# Minibinder substitutions against an archaeal thymidylate synthase/dCMP hydroxymethylase domain-containing protein

Target sequence: MKFFSITAFDIPDAWSQVVEKISDEGDVFRIERGSEITNTRKIAMSLEITNPENRPLVHEACPFSAKYVEKYALEYLFIGEKKDSEEYTYGQRLRAPVDQIQRVIERYREYKGDRQNTMLIRRPEDIDSHDPPCLTVLDTELTDNKLHFFVYFRSWDAYAGFPANVAGLQLLKEYMADEIGVSPGKTYAFSKNIHLYERQFEIANEMVHGKRKRPGTWKAEE

Starting binder sequence: MKKLTKQEILDIIKEWLDENLSPLESAYQSDFSEEQKKEIKKAYFKLLYHASLEDYGLDPDNIDF

Backbone model:
């Protein structure tokens, strides 16, 4: 398994670099999903996004609109409830039974040097879940009047999940930063298994390399 | 530059949502002043944070600003 440290400017740049790294360098692993067997390409990584506040939040090649990202943020991150048909949502895990988001806001208002403002999504009983949360922890640090996010994904769909996850987390960070009275800061993300599914290999390659027939041996662009 | 009232901000957000538009993108692209855009964004985030599954987010009577 290969590990990469990636530094990106904004969220669209981060998405492009991550997808490119997986496409070009990721190891192929066969997995079973119910009755289907498929391949993935995967890497382990650390990611720094230095200016995640830069707009747009969503790459033009992303199949998601800005409206979808806002809907995702509302339904999955901001609302502290889940539907009966859902095992969990990130918002429910963050805000119930303890509203960790609100408590972190209050703690930073009292002391901006607080180092204990880690929020948990994963719970011990998730070890027996058939589909435990991919996002497990949302950690924070307030430095130089900027609120930084640190997140861990145990498993992460780079093509379909990452764009909405990272953009939605940026909206949550901006909300929290405003409530604390600071600026939003950087996003740091870590995953042991960020991947592309085989059905995404072609579209991911087109996204990062275009449809050039021999990009390494011809002109790089058209 | 006119400071927007709470009700004016909520009416603007509701109009965008009724038109199936993103309030954040609509505010960004609007002719509002930077201070007005900031107030609209702040109000929208508070609506999002206090939303519930039953009250999908936009009844100002249920939310303190």
């Amino acid at each position: 398994m290969k590990f990469f440290s990636i530094t990106a400017f904004d969220i669209p740049d981060a998405w492009s670099q991550v997808v490119e790294k997986i496409s070009d360098e990721g190891d192929v692993f066969r997995i079973e999903r119910g009755s289907e067997i498929t391949n993935t390409r995967k890497i382990a990584m650390s990611l720094e996004i230095t200016n995640p506040e830069n707009r747009p939040l969503v790459h033009e090649a992303c199949p998601f609109s800005a409206k979808y990202v806002e809907k995702y943020a509302l339904e999955y991150l901001f609302i502290g409830e889940k539907k009966d048909s859902e095992e969990y949502t990130y918002g429910q895990r963050l805000r119930a039974p303890v509203d960790q988001i609100q408590r972190v806001i209050e703690r930073y208002r009292e002391y901006k040097g607080d180092r204990q403002n880690t929020m948990l999504i994963r719970r011990p009983e998730d070890i027996d879940s058939h589909d435990p949360p991919c996002l497990t922890v949302l950690d924070t640090e307030l430095t130089d009047n900027k609120l930084h996010f640190f997140v861990y994904f145990r498993s992460w769909d780079a093509y379909a999940g990452f764009p909405a996850n990272v953009a939605g987390l940026q909206l949550l960070k901006e909300y929290m930063a405003d409530e604390i009275g600071v600026s939003p800061g950087k996003t740091y993300a870590f995953s042991k298994n960020i991947h592309l599914y085989e059905r995404q290999f072609e579209i991911a390659n087109e996204m990062v390399h275009g449809k050039r027939k021999r990009p390494g041996t011809w002109k790089a662009e058209e | 530059m006119k400071k927007l009232t709470k009700q004016e901000i909520l009416d603007i957000i509701k109009e965008w949502l009724d038109e199936n538009l993103s309030p954040l993108e609509s505010a960004y692209q609007s002719d509002f002043s930077e201070e007005q855009k900031k107030e609209i964004k702040k109000a929208y985030f508070k609506l999002l944070y206090h939303a519930s599954l039953e009250d999908y987010g936009l009844d100002p009577d249920n939310i303190d600003f």

All structures and binding outcomes here were computed, and none was checked by experiment.

## Pro23 to His and Leu24 to Val

This trial evaluated Pro23 to His with Leu24 to Val, giving a looser predicted binder than its parent, the starting design. In the binder's second helix, Leu24 had packed against target Glu70 and Leu171, while Pro23 only grazed Glu70. The variant could not be placed reliably, leaving the cause unresolved.

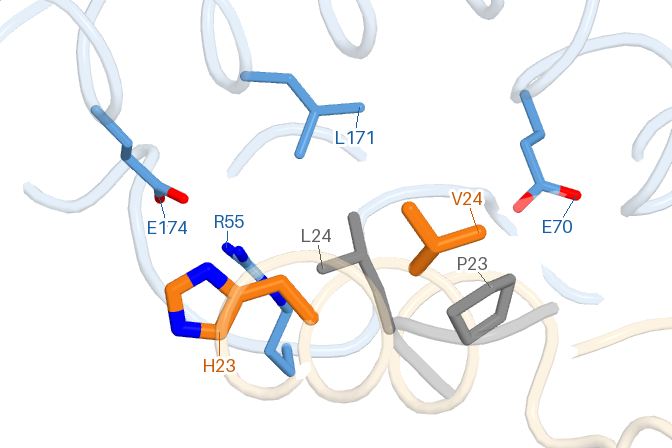
Pro23 to His and Leu24 to Val (old side chains gray, new orange), with target Glu70 and Leu171 in blue. Here and below, any dashes link polar atoms that lie close in one sampled model; the description keeps to bonds found in a majority of the models.

## Lys42 to Arg and Tyr56 to Gln

Calculations indicated that Lys42 to Arg with Tyr56 to Gln disfavored complex formation. Binder Tyr56 had rested on target Leu74 and Glu75, hydrogen bonding to the latter, while Lys42 hardly reached target Asp178. No dependable pose emerged, and neither substitution could be singled out.

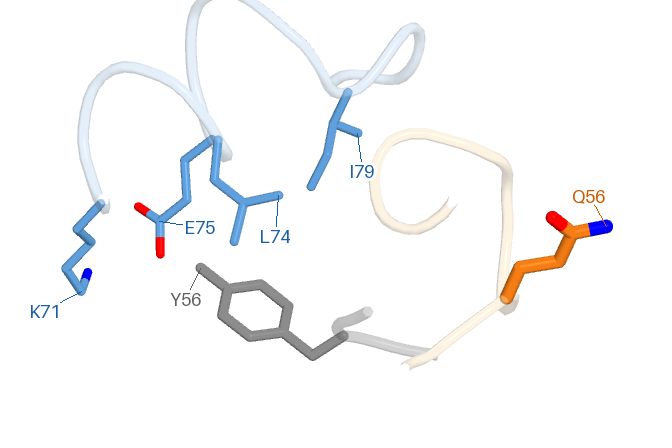
Tyr56 to Gln, overlaid on the parent's pose, beside target Leu74 and Glu75.

## Asn20 to Glu

The Asn20 to Glu variant was predicted to bind as tightly as the parent, which was retained. Loop residue Asn20 had hydrogen bonded to target Lys67, and glutamate made a salt bridge and a backbone hydrogen bond there. Binder Lys46 also paired with target Glu179, but the added charge pairs brought no evident benefit.

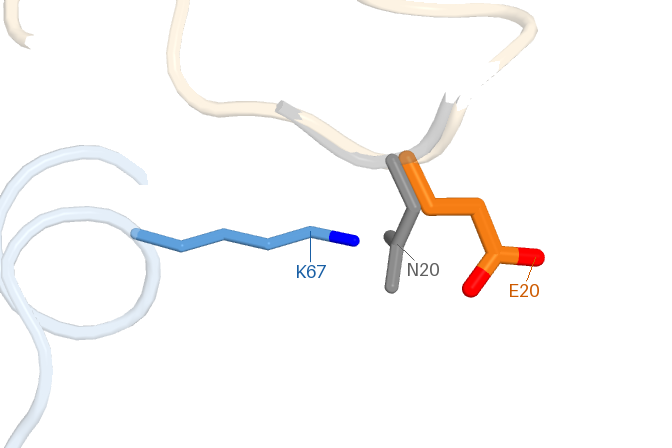
Asn20 to Glu beside target Lys67.

## Leu48 to Met

Leu48 to Met gave a far tighter predicted binder, which became the parent. From the binder's third helix, leucine had contacted target Leu74 and Phe78. Methionine kept both and reached Ala73, suggesting that its longer, unbranched chain fitted this hydrophobic patch better. The bridge from binder Lys46 to target Glu179 reappeared, but had also accompanied the preceding neutral result.

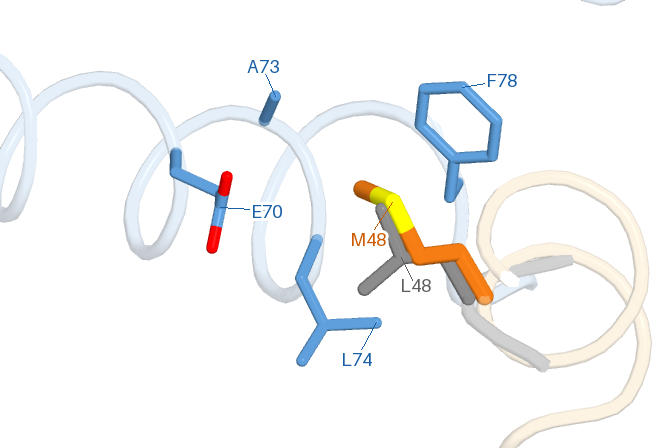
Leu48 to Met among target Ala73, Leu74 and Phe78.

## Leu24 to Arg and Ser52 to Lys

In the calculations, Leu24 to Arg with Ser52 to Lys strongly disfavored binding. Binder Ser52 had only brushed target Ile79 and Glu81, whereas Leu24 had supplied nonpolar contact with target Leu171. Arginine may have suited that contact poorly, but the variant lacked a trustworthy pose and neither substitution was tested alone.

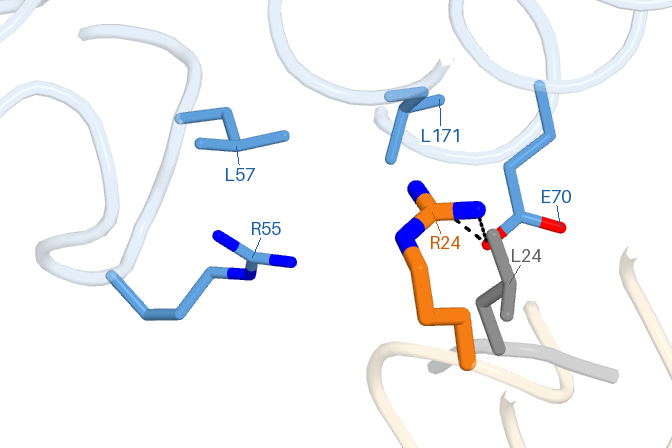
Leu24 to Arg near target Arg55, Glu70 and Leu171.

## Asn20 to Glu and Glu25 to Gly

The modelled complex carrying Asn20 to Glu and Glu25 to Gly was much weaker than the parent's. Binder position 20 kept only its backbone hydrogen bond to target Lys67. Glu25 had skimmed target Ala66 and Glu70, and glycine made a backbone hydrogen bond to Glu70. Since Glu20 had been neutral earlier, glycine may have destabilized the binder's second helix.

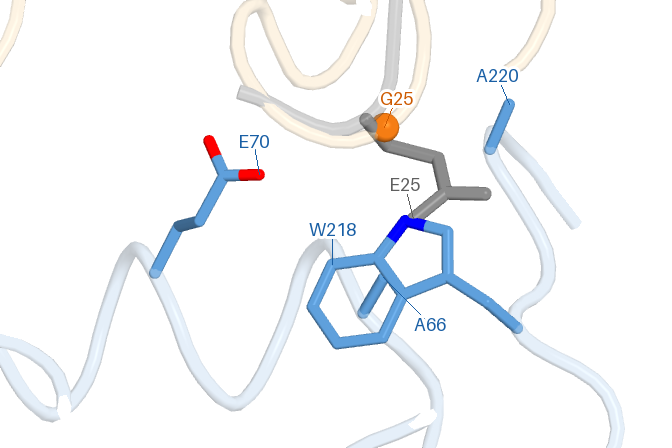
Glu25 to Gly near target Ala66 and Glu70.

## Lys42 to His

Lys42 to His produced a binder predicted to be about as tight as the parent, and was not kept. Lysine had scarcely touched target Asp178, and histidine lay just as lightly against Asp178 and Glu179, consistent with a peripheral position on the third helix.

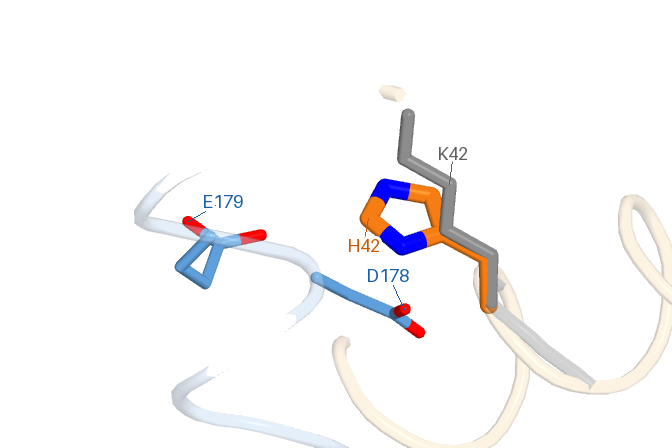
Lys42 to His beside target Asp178 and Glu179.

## Pro23 to Ile and Ala51 to Phe

Calculations showed Pro23 to Ile with Ala51 to Phe heavily disfavoring the complex. Binder Ile23 gained a backbone hydrogen bond to target Glu70, and Phe51 added target Leu74 to alanine's contact with Ile79. These gains did not explain the decline, although removing proline might have altered the local backbone.

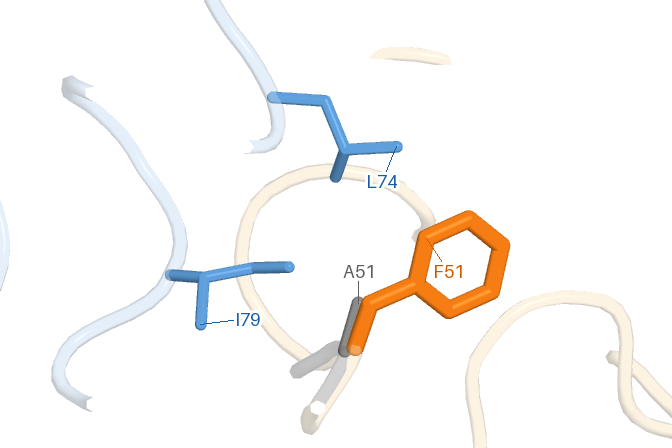
Ala51 to Phe beside target Leu74 and Ile79.

## Asn20 to Asp and Ser22 to Ala

The variant with Asn20 to Asp and Ser22 to Ala was predicted to bind more tightly and became the parent. Aspartate replaced hydrogen bonds to target Lys67 with a salt bridge. Alanine gave up serine's hydrogen bond to target Glu70 but nestled against both Lys67 and Glu70. Charge pairing, compact packing or both could have helped.

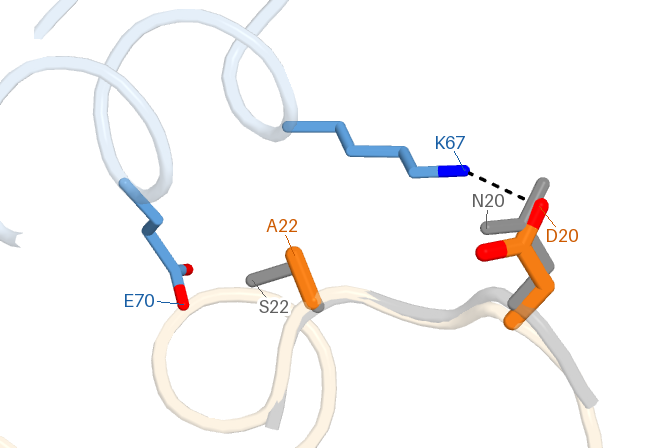
Asn20 to Asp and Ser22 to Ala beside target Lys67 and Glu70.

## Ala22 to Lys

Ala22 to Lys yielded a looser predicted binder than the parent. Both side chains lay against target Lys67 and Glu70, so the contacts alone offered no explanation. A long, positive side chain beside target Lys67 may have introduced crowding or repulsion.

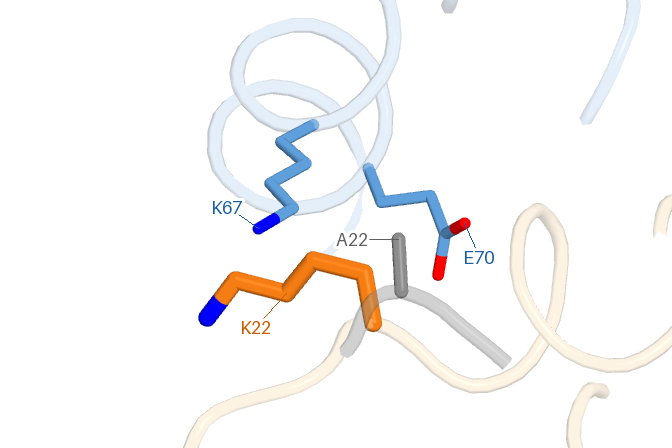
Ala22 to Lys beside target Lys67 and Glu70.

## Tyr56 to Asn

Tyr56 to Asn was computed to be roughly neutral toward complex formation, and the parent stayed. Tyrosine had covered target Leu74, Glu75 and Ile79 and hydrogen bonded to Glu75, whereas asparagine made no lasting contact. This binder loop residue apparently contributed less than its contacts suggested.

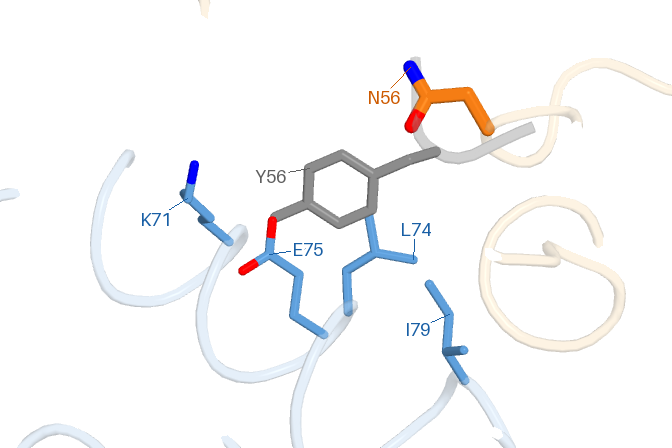
Tyr56 to Asn near target Leu74, Glu75 and Ile79.

## Glu19 to Asn and Met48 to Phe

With Glu19 to Asn and Met48 to Phe, the predicted complex was far looser than the parent's. Binder position 19, in the first helix, made no stable target contact in either form. Phe48 retained target Leu74 but lost Ala73 and Phe78. A poorly fitting rigid ring was the likelier cause, though an effect from Asn19 was not excluded.

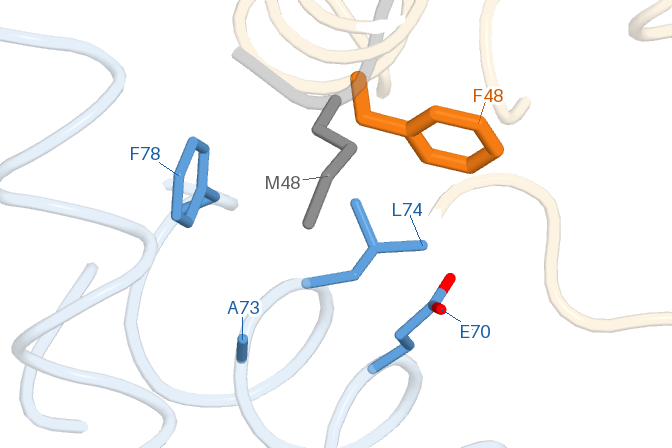
Met48 to Phe among target Ala73, Leu74 and Phe78.

## Asp20 to Glu and Tyr56 to Gln

Combining Asp20 to Glu with Tyr56 to Gln gave a much weaker predicted binder. Glu20 preserved the salt bridge to target Lys67, while Gln56 lost tyrosine's contacts. Binder Lys41 also lost both its bridge to target Glu174 and its proximity to the like-charged Arg55. Similar single substitutions had been neutral, so the size of the drop remained unexplained.

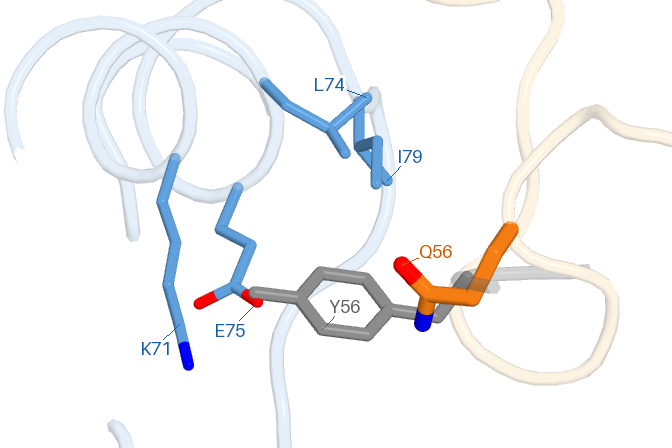
Tyr56 to Gln near target Leu74, Glu75 and Ile79.

## Pro23 to Asn

Calculations indicated that Pro23 to Asn strongly disfavored complex formation. Proline had grazed target Glu70, and asparagine made only glancing contact with Ala66, Lys67 and Glu70. Binder Ala22 lost its packing against target Glu70, suggesting that proline's rigid ring had helped position the adjacent loop.

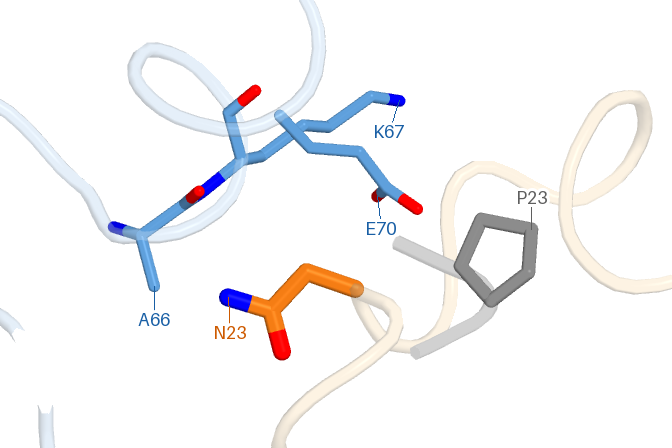
Pro23 to Asn, with the parent overlaid on the new pose, near target Ala66, Lys67 and Glu70.

## Ala22 to Gln and Tyr49 to Leu

The variant with Ala22 to Gln and Tyr49 to Leu was expected to bind far less tightly than the parent. Binder Tyr49 had sat among target Phe78, Arg95, Ile101 and Tyr175, hydrogen bonding to Arg95, Asp99 and the Gln102 backbone. Leucine may have underfilled that site, or glutamine may have crowded target Lys67 and Glu70. No reliable pose was available to check either idea.

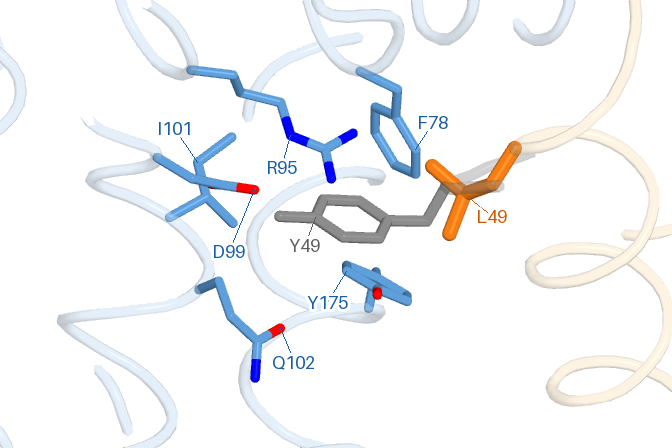
Tyr49 to Leu among target Phe78, Arg95, Ile101 and Tyr175.

## Phe45 to Leu and Tyr49 to Phe

Phe45 to Leu with Tyr49 to Phe gave a tighter predicted binder, and both were kept. Leu45 preserved contacts with target Phe78, Leu171, Glu174 and Tyr175. Phe49 retained tyrosine's packing and the backbone hydrogen bond to target Arg95 but shed the other hydrogen bonds, suggesting that the hydroxyl was dispensable here. Binder Lys46 also settled against target Tyr175. Neither substitution could be credited alone.

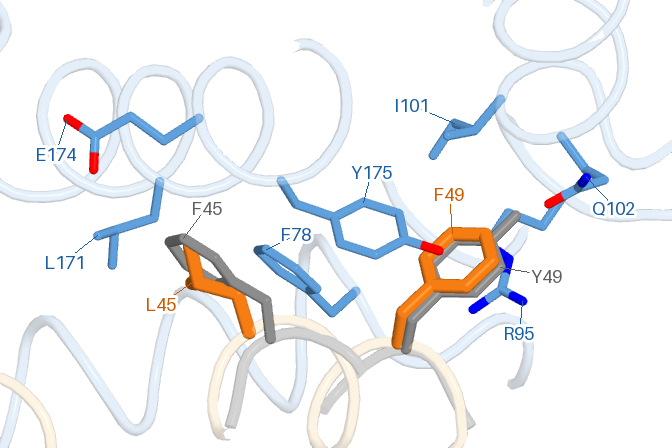
Phe45 to Leu and Tyr49 to Phe among target Phe78, Arg95, Leu171 and Tyr175.

## What the target wants from a binder

The best design carried Asn20 to Asp, Ser22 to Ala, Phe45 to Leu, Leu48 to Met and Tyr49 to Phe. It had a confidently modelled interface and was predicted to bind far more tightly than the starting design.

Final binder sequence: MKKLTKQEILDIIKEWLDEDLAPLESAYQSDFSEEQKKEIKKAYLKLMFHASLEDYGLDPDNIDF

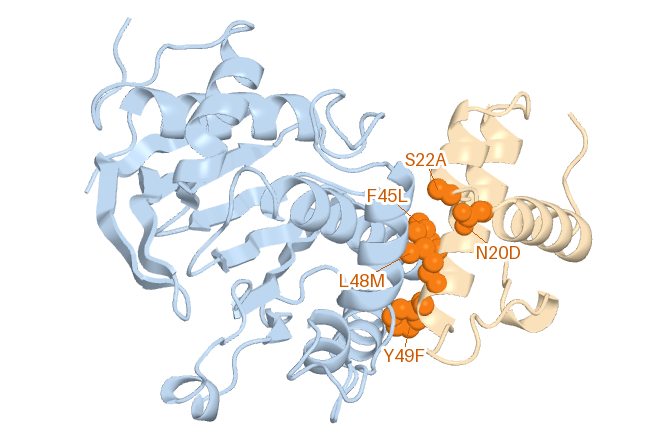
The final complex, with the target pale blue, the binder pale orange and side chains differing from the start as orange spheres.

The predictions favored a hydrophobic face on the binder's third helix around target Phe78: leucine at 45, flexible methionine at 48 and an aromatic ring at 49. Met48 was the only gain isolated to one substitution. Near target Lys67 and Glu70, they favored a short acidic side chain at binder position 20, a small one at 22, proline at 23 and nonpolar leucine at 24. Histidine at 42 and asparagine at 56 were tolerated.

The predictions argued directly against lysine at 22 and asparagine at 23. Replacing Leu24, or introducing Gly25, Phe48, Leu49, Phe51 or Gln56, also accompanied weaker predicted binding, although each was tested only alongside another substitution.